Target, the medium subunit of a Bacillota dehydratase (possibly one domain of it): MMVRESTAVKPSVIIYVKPHGGQEAKVREVQAGLEEEGIPSVLRSGDGDAVGLAHRGAVESQLEVGVGVDADTMSVHMRKLPSDKPLFVSADRENPIVWRHLGYNAARLVKGIPFKVLPEKETGSIDGSGDLECRIADVVRKLLLQKL

Starting design, a 93-residue minibinder: QTLLEVLRKRGFTNPEVLQELEEIFEEANFPDAEDYETAALIALDVLSEYKERLNESDALSPEEKQRYIRIATSHIRFIIQAYARRRRLRRRQ

The site centred on a target helix carrying the nonpolar I136, V139, V140, L143 and L144 among the charged E133, R135, R141 and K142. Beside it lay a target loop, G112 to F115, and a patch of strand and loop around L81, K85, L87 and F88. The binder's second helix ran along the target helix, while its third and fourth reached from there across the loop and patch. All structures and effects on binding were computed, not measured. Each variant was made from the incumbent, the best design up to that point.

Carrying L21M/I24L/I69P/I79M, the modelled complex appeared less stable than the starting design's. Binder L21 had rested on target V139, I24 on R135 and I136, I69 on R141 and L145, and I79 on L87. The variant could not be placed reliably. Proline may have distorted the binder's fourth helix, but the mutations were not separated.

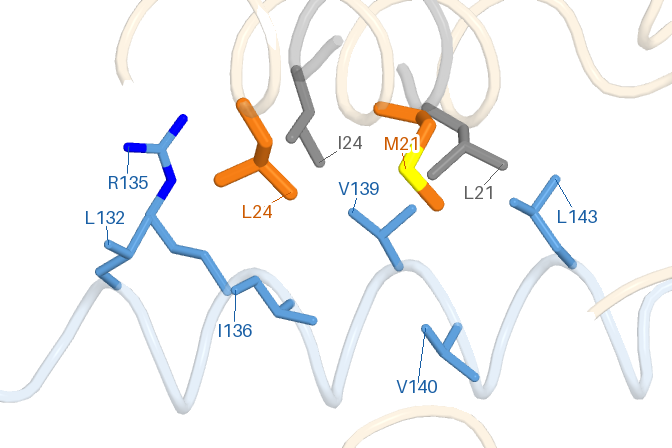
Binder I24L and L21M near target R135, I136 and V139, with old side chains gray, new ones orange and target residues blue. In every panel, a dashed line is a polar contact in that particular model; some don't hold up in repeat predictions, and the text doesn't count them.

Predicted affinity for the T38A/Y50H variant went down. Binder T38 had touched target K85, and Y50 had covered target L144 while hydrogen bonding to the backbone of G112. No dependable pose emerged. Both replacements were smaller, and histidine may have offered too little reach and nonpolar surface to stand in for tyrosine.

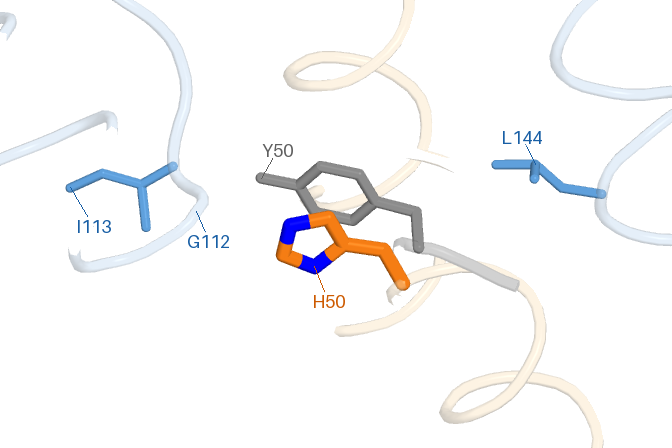
Binder Y50H, laid onto the earlier pose, with target G112, I113 and L144.

The modelled interaction made by L47E/L54P/R70G/I80R lost strength against the incumbent. Binder L47 had nestled among target V140, L143 and L144, and L54 had also met L144. Binder R70 and I80 had only grazed target P114 and I136, respectively. The variant's placement was uncertain. A carboxylate facing a hydrophobic patch was one plausible cost, and proline and glycine within helices were others.

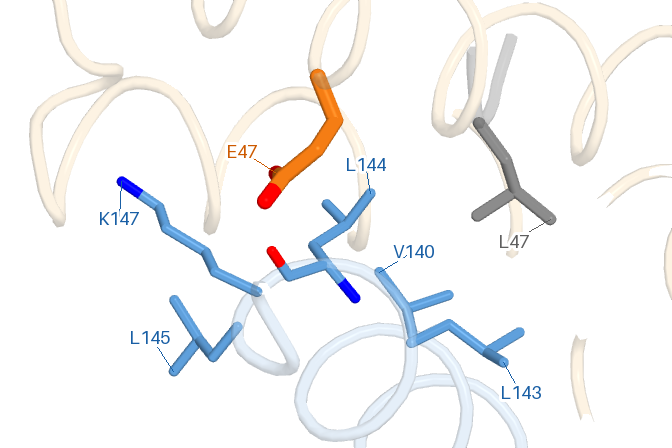
Binder L47E, laid onto the earlier pose, with target V140, L143 and L144.

With K65I, the predicted complex appeared more stable, and this variant became the incumbent. Lysine and isoleucine alike only brushed target L145, but the pose shifted. Binder I42 and V46 reached target K80, while binder N14 drew back from target Q146 and binder F78 from target F88. Binder E49 also came near the like-charged target E64. These mixed changes did not clearly explain the gain.

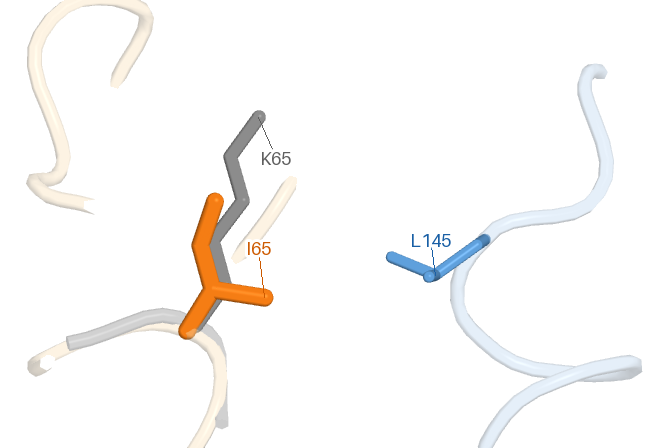
Binder K65I beside target L145, with the old binder laid onto the new pose.

Predicted affinity for E5R/I42F/N55E/H75Q stayed about the same, and the incumbent was kept. Binder position 42 traded target K80 and P82 for M78 and L81, and the new E55 reached target L148. Binder H75 had lain against target M78, whereas glutamine just skimmed L109. Position 5 had no steady contact in either form. Gains and losses may have cancelled.

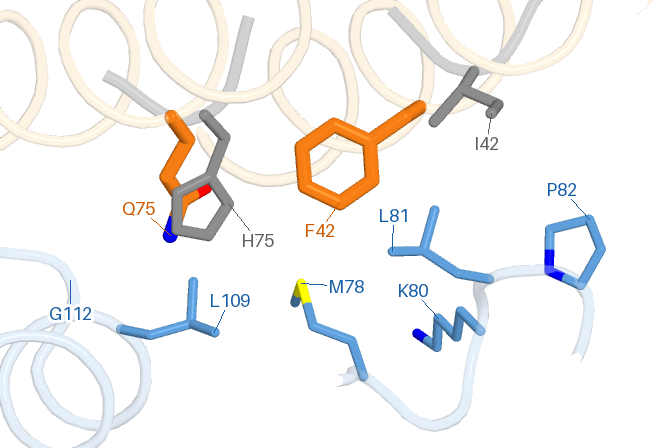
Binder I42F and H75Q with target M78, K80, L81, P82 and L109.

The interaction computed for E23Q/Y83V was weaker than the incumbent's. Binder E23 had been at the fringe of target R135, while Y83 had leaned on target P82 and K85. The variant found no convincing pose. Valine, short and poorly suited to helices, seemed the likelier cause, though it was not tested alone.

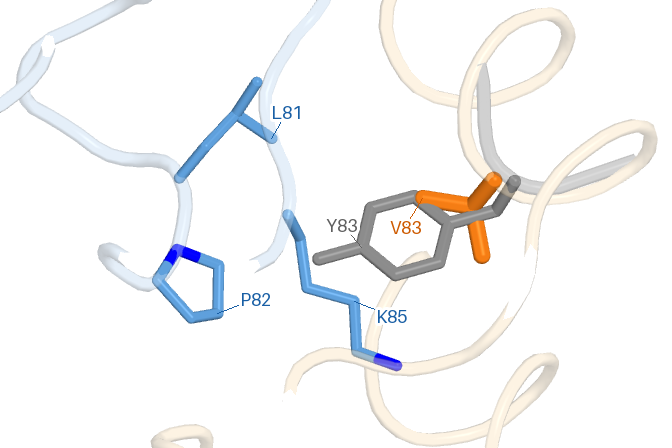
Binder Y83V, laid onto the earlier pose, with target L81, P82 and K85.

Carrying I79Y alone, the modelled complex appeared less stable. In the incumbent, binder I79 made only marginal contact with target L81, yet tyrosine there left the binder without a reliable placement. A large ring with a polar tip may not have fitted this nonpolar corner. Light contact evidently did not guarantee spare room.

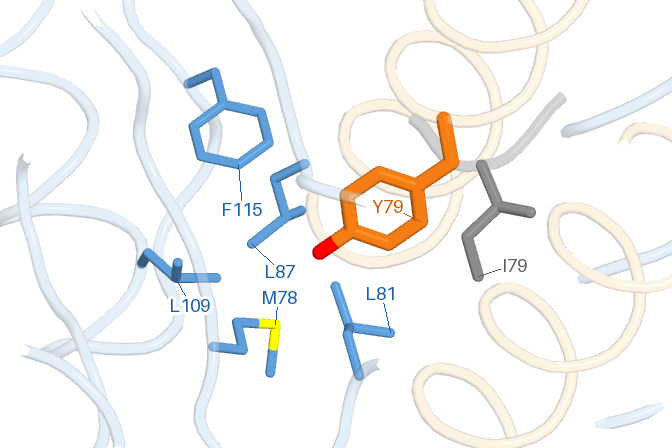
Binder I79Y among target M78, L81, L87, L109 and F115.

Predicted affinity fell for E20M/R77N. At binder position 20, methionine kept the contact with target V139 but gave up the salt bridge to R135. Binder R77 had lain along target E133 and I136, pairing with the former's charge, whereas the shorter asparagine reached only I136. The pose also shifted, taking binder I42 and V46 off target K80. The lost charge pairs or the reduced coverage could have been responsible.

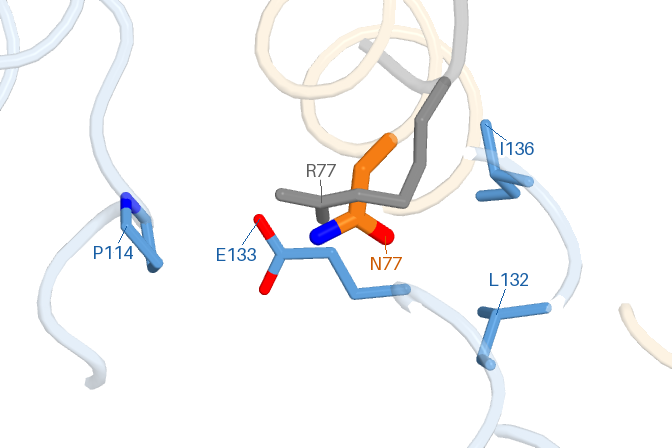
Binder R77N with target L132, E133 and I136.

The modelled interaction of R77L/A82N gained strength, making it the incumbent, with K65I retained. Leucine also gave up the salt bridge to target E133, but it stayed against E133 and I136 and added L132. Binder N82 met target F88, where alanine had made no steady contact. In a shifted pose, binder L41 and I42 settled on target K85, and binder L47 left target L143. Covering the target helix may have mattered more at position 77 than pairing charges, although N82 could equally have supplied the gain.

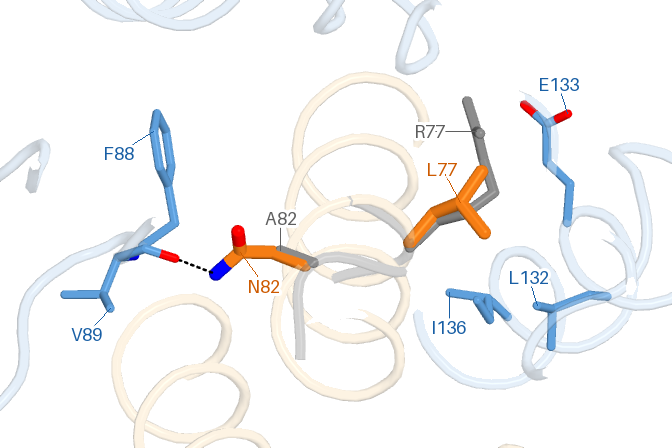
Binder R77L and A82N with target F88, L132, E133 and I136, the old binder laid onto the new pose.

With E20V/I24V, the predicted complex appeared far less stable. Binder E20 had formed a salt bridge with target R135 and touched V139, while I24 had sat against target R135 and I136. No trustworthy pose remained. Valine could not pair with arginine, offered less reach at both positions, and may also have destabilized the binder's second helix.

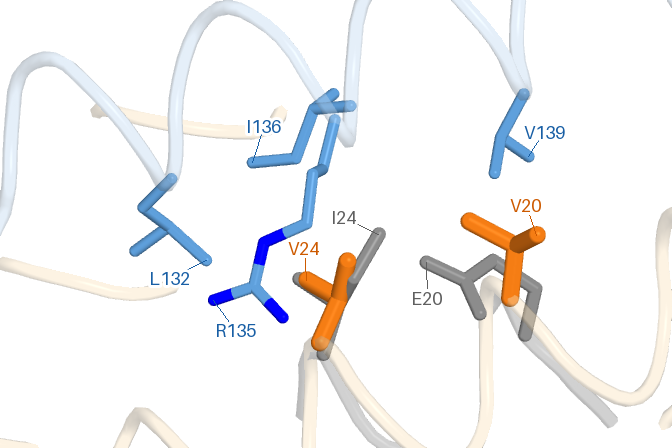
Binder I24V and E20V facing target L132, R135, I136 and V139.

Predicted affinity for N14V/R85Y went down. Binder V14 sat more fully against target Q146 than asparagine had. Binder Y85 met target I126, where arginine had only skirted L118 and E122. Elsewhere, binder L47 regained target L143 and binder L41 lost target K85. Both mutated positions made closer contact, so the contacts did not account for the decline.

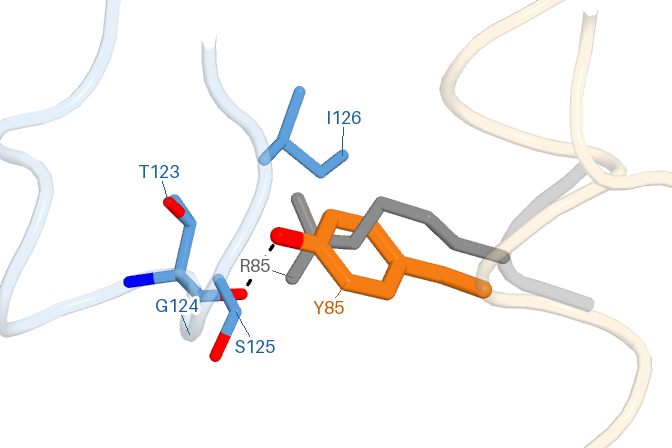
Binder R85Y near target T123 to I126, with the old binder laid onto the new pose.

The interaction modelled for Y50K was much weaker than the incumbent's. Lysine still touched target L144, as tyrosine had, and binder L47 regained target L143. With this mutation isolated, the loss suggested that a flexible, charged chain was a poor substitute for a broad aromatic ring over that leucine. The earlier variant containing Y50H was consistent with this reading.

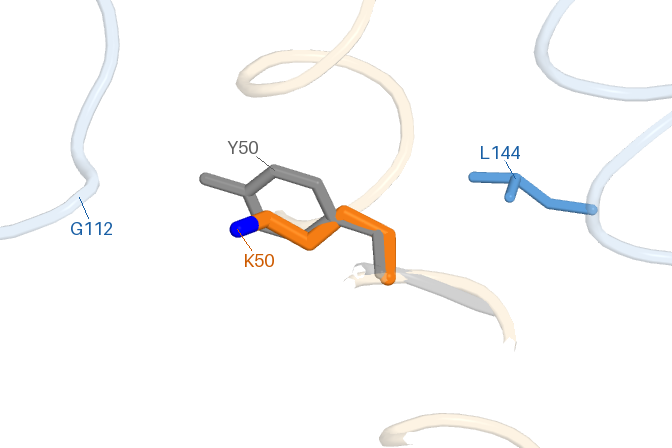
Binder Y50K with target G112 and L144, the old binder laid onto the new pose.

Carrying L47I, the computed complex appeared less stable. The binder's leucine had contacted target V140, whereas isoleucine contacted L143 instead. The two side chains share size and hydrophobicity, so shape probably mattered: branching next to the backbone may have kept isoleucine from reaching V140.

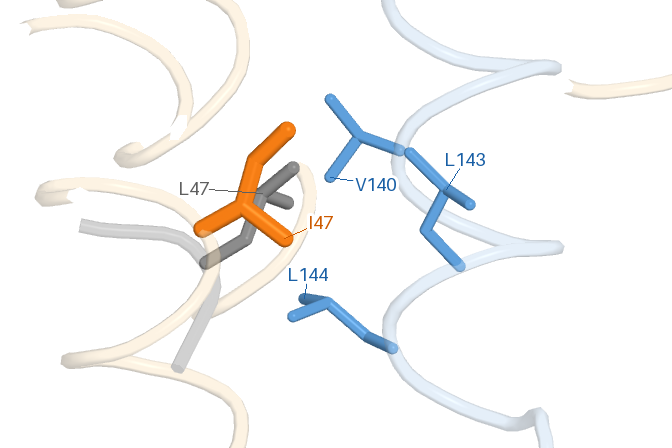
Binder L47I with target V140, L143 and L144.

Predicted affinity dropped for I42F on its own. Binder position 42 moved from target K85 to M78 and L81, and binder L41 lost K85 too. Meanwhile binder D35 gained a salt bridge to target K85, binder N14 a backbone hydrogen bond to target Q146, and binder L47 a contact with target L143. These apparently useful additions left the result unexplained.

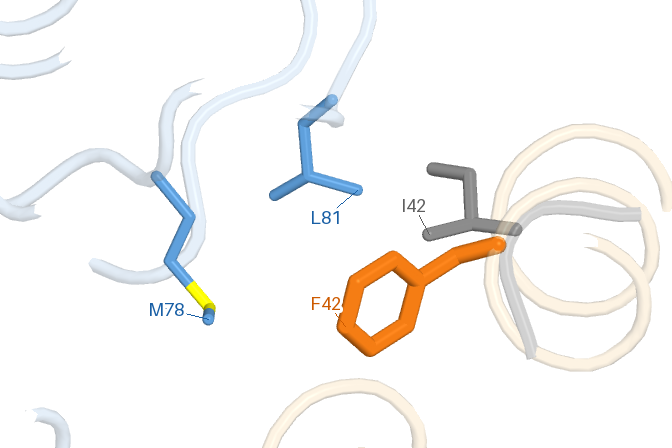
Binder I42F with target M78 and L81, the old binder laid onto the new pose.

The modelled interaction of F12L/N14I/V17I/R67S lost a great deal of strength. Binder F12 had rested on target L143, but leucine held no steady contact. Binder I17 kept target K142 and L143 and lost V139. Position 14 stayed at the margin of target Q146, and S67 lost arginine's faint contact with target K111 and G112. Thinner nonpolar coverage of V139 and L143 was a plausible cause, though no mutation was isolated.

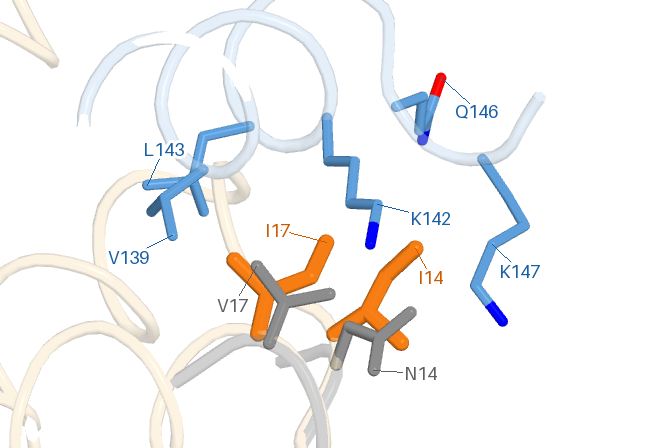
Binder V17I and N14I with target V139, K142, L143 and Q146.

With I42R/K51E/R67E/I80N, the predicted complex appeared far less stable. Binder I42 had lain against target K85, and K51 had hydrogen bonded to the target backbone at L143 and Q146. Binder R67 and I80 had been peripheral. The variant could not be positioned with any certainty. Arginine may have been repelled by target K85, and glutamate could not donate lysine's hydrogen bonds.

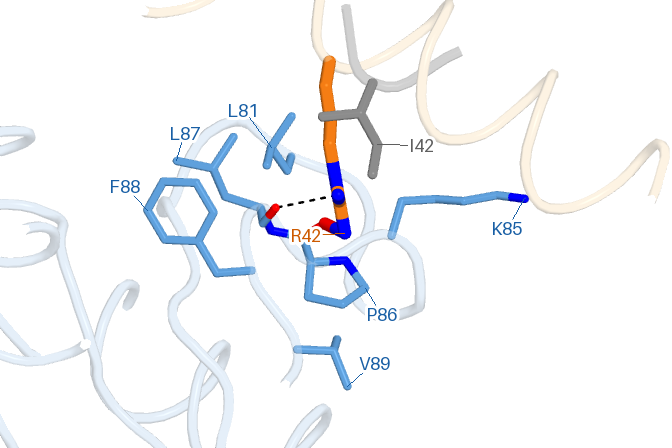
Binder I42R near target L81, K85, P86 and L87.

Predicted affinity for I42F/K51R/I71T/F78A rose sharply, and it became the incumbent. Binder F42 left target K85 for M78 and K80, while R51 only skimmed the region where lysine had hydrogen bonded. The smaller T71 kept target G112, I113 and P114, and A78 kept target F88 and F115. Binder D35 paired with target K85, binder T38 met target P82, and binder L47 regained target L143. Trimming positions 71 and 78 may have let the fourth helix seat more comfortably. I42F alone had been unfavorable, so the gain could be assigned only to the combination.

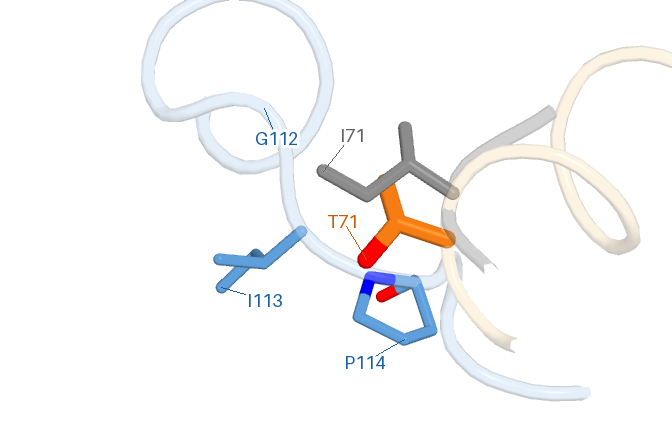
Binder I71T against target G112, I113 and P114.

The interaction computed for E23P/I24L/L54F/Y83L lost strength against the incumbent. Binder L24 added target L132 and V139 to R135 and I136, and F54 stayed on target L144. Binder L83 still touched target K85 but lacked tyrosine's hydrogen bond to its backbone. Position 23 remained at the edge of target R135. Further along, binder F12 lost target L143, and binder V17 lost target V139 and K142. Proline may have disturbed the second helix, outweighing any benefit from the added contacts.

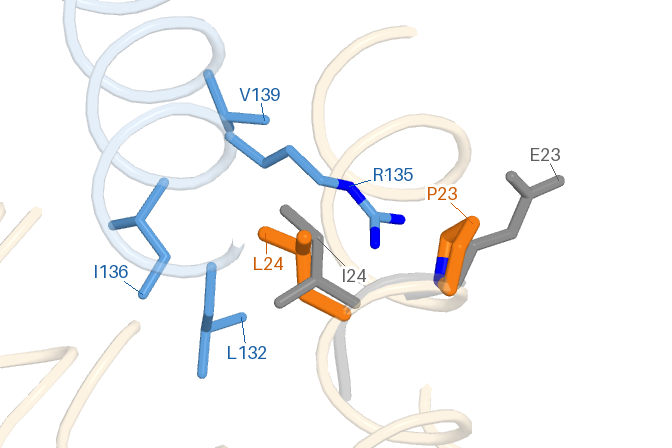
Binder I24L and E23P with target L132, R135, I136 and V139.

The best design overall carried I42F/K51R/K65I/I71T/R77L/F78A/A82N. Its interface was modelled with confidence, and it was predicted to bind far better than the starting design.

Final sequence: QTLLEVLRKRGFTNPEVLQELEEIFEEANFPDAEDYETAALFALDVLSEYRERLNESDALSPEEIQRYIRTATSHILAIIQNYARRRRLRRRQ

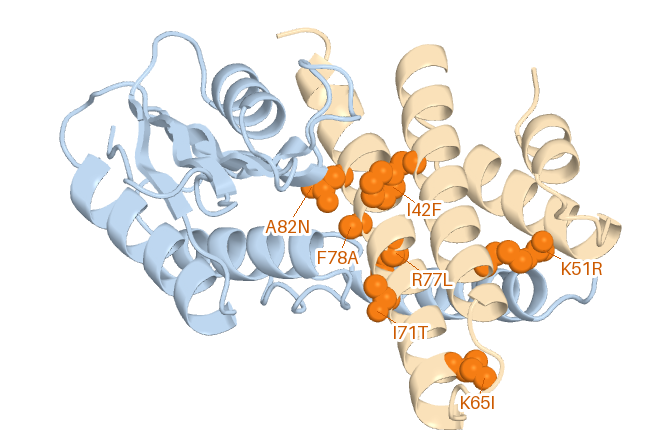
The final complex, with the target pale blue, the binder pale orange and side chains that differ from the start as orange spheres.

Overall, the predictions favored close nonpolar coverage of the target helix from L132 to L144. The clearest evidence came from single mutations: binder position 47 preferred leucine to isoleucine against target V140, and position 50 preferred tyrosine to lysine over target L144. Combined mutations supported, less directly, binder F12 and V17 around target L143, I24 against target I136, and L77 beside target L132 and I136.

Across the neighbouring loop and strands, the best model used compact side chains at binder 71 and 78, asparagine at 82 against target F88, and isoleucine at 79 against target L87. Binder S74, H75, Y50 and Y83 hydrogen bonded to the target backbone. Acidic side chains met the basic rim, with binder E20 and E27 at target R135, and binder D35 and D45 at target K85 and K80, respectively. I65 was favored for unclear reasons, and F42 only in combination.

The predictions argued against tyrosine at binder 79 and charge on the hydrophobic patch. More tentatively, they disfavored proline within the helices and giving up E20 or Y83. Extra contacts alone were no assurance of better predicted binding.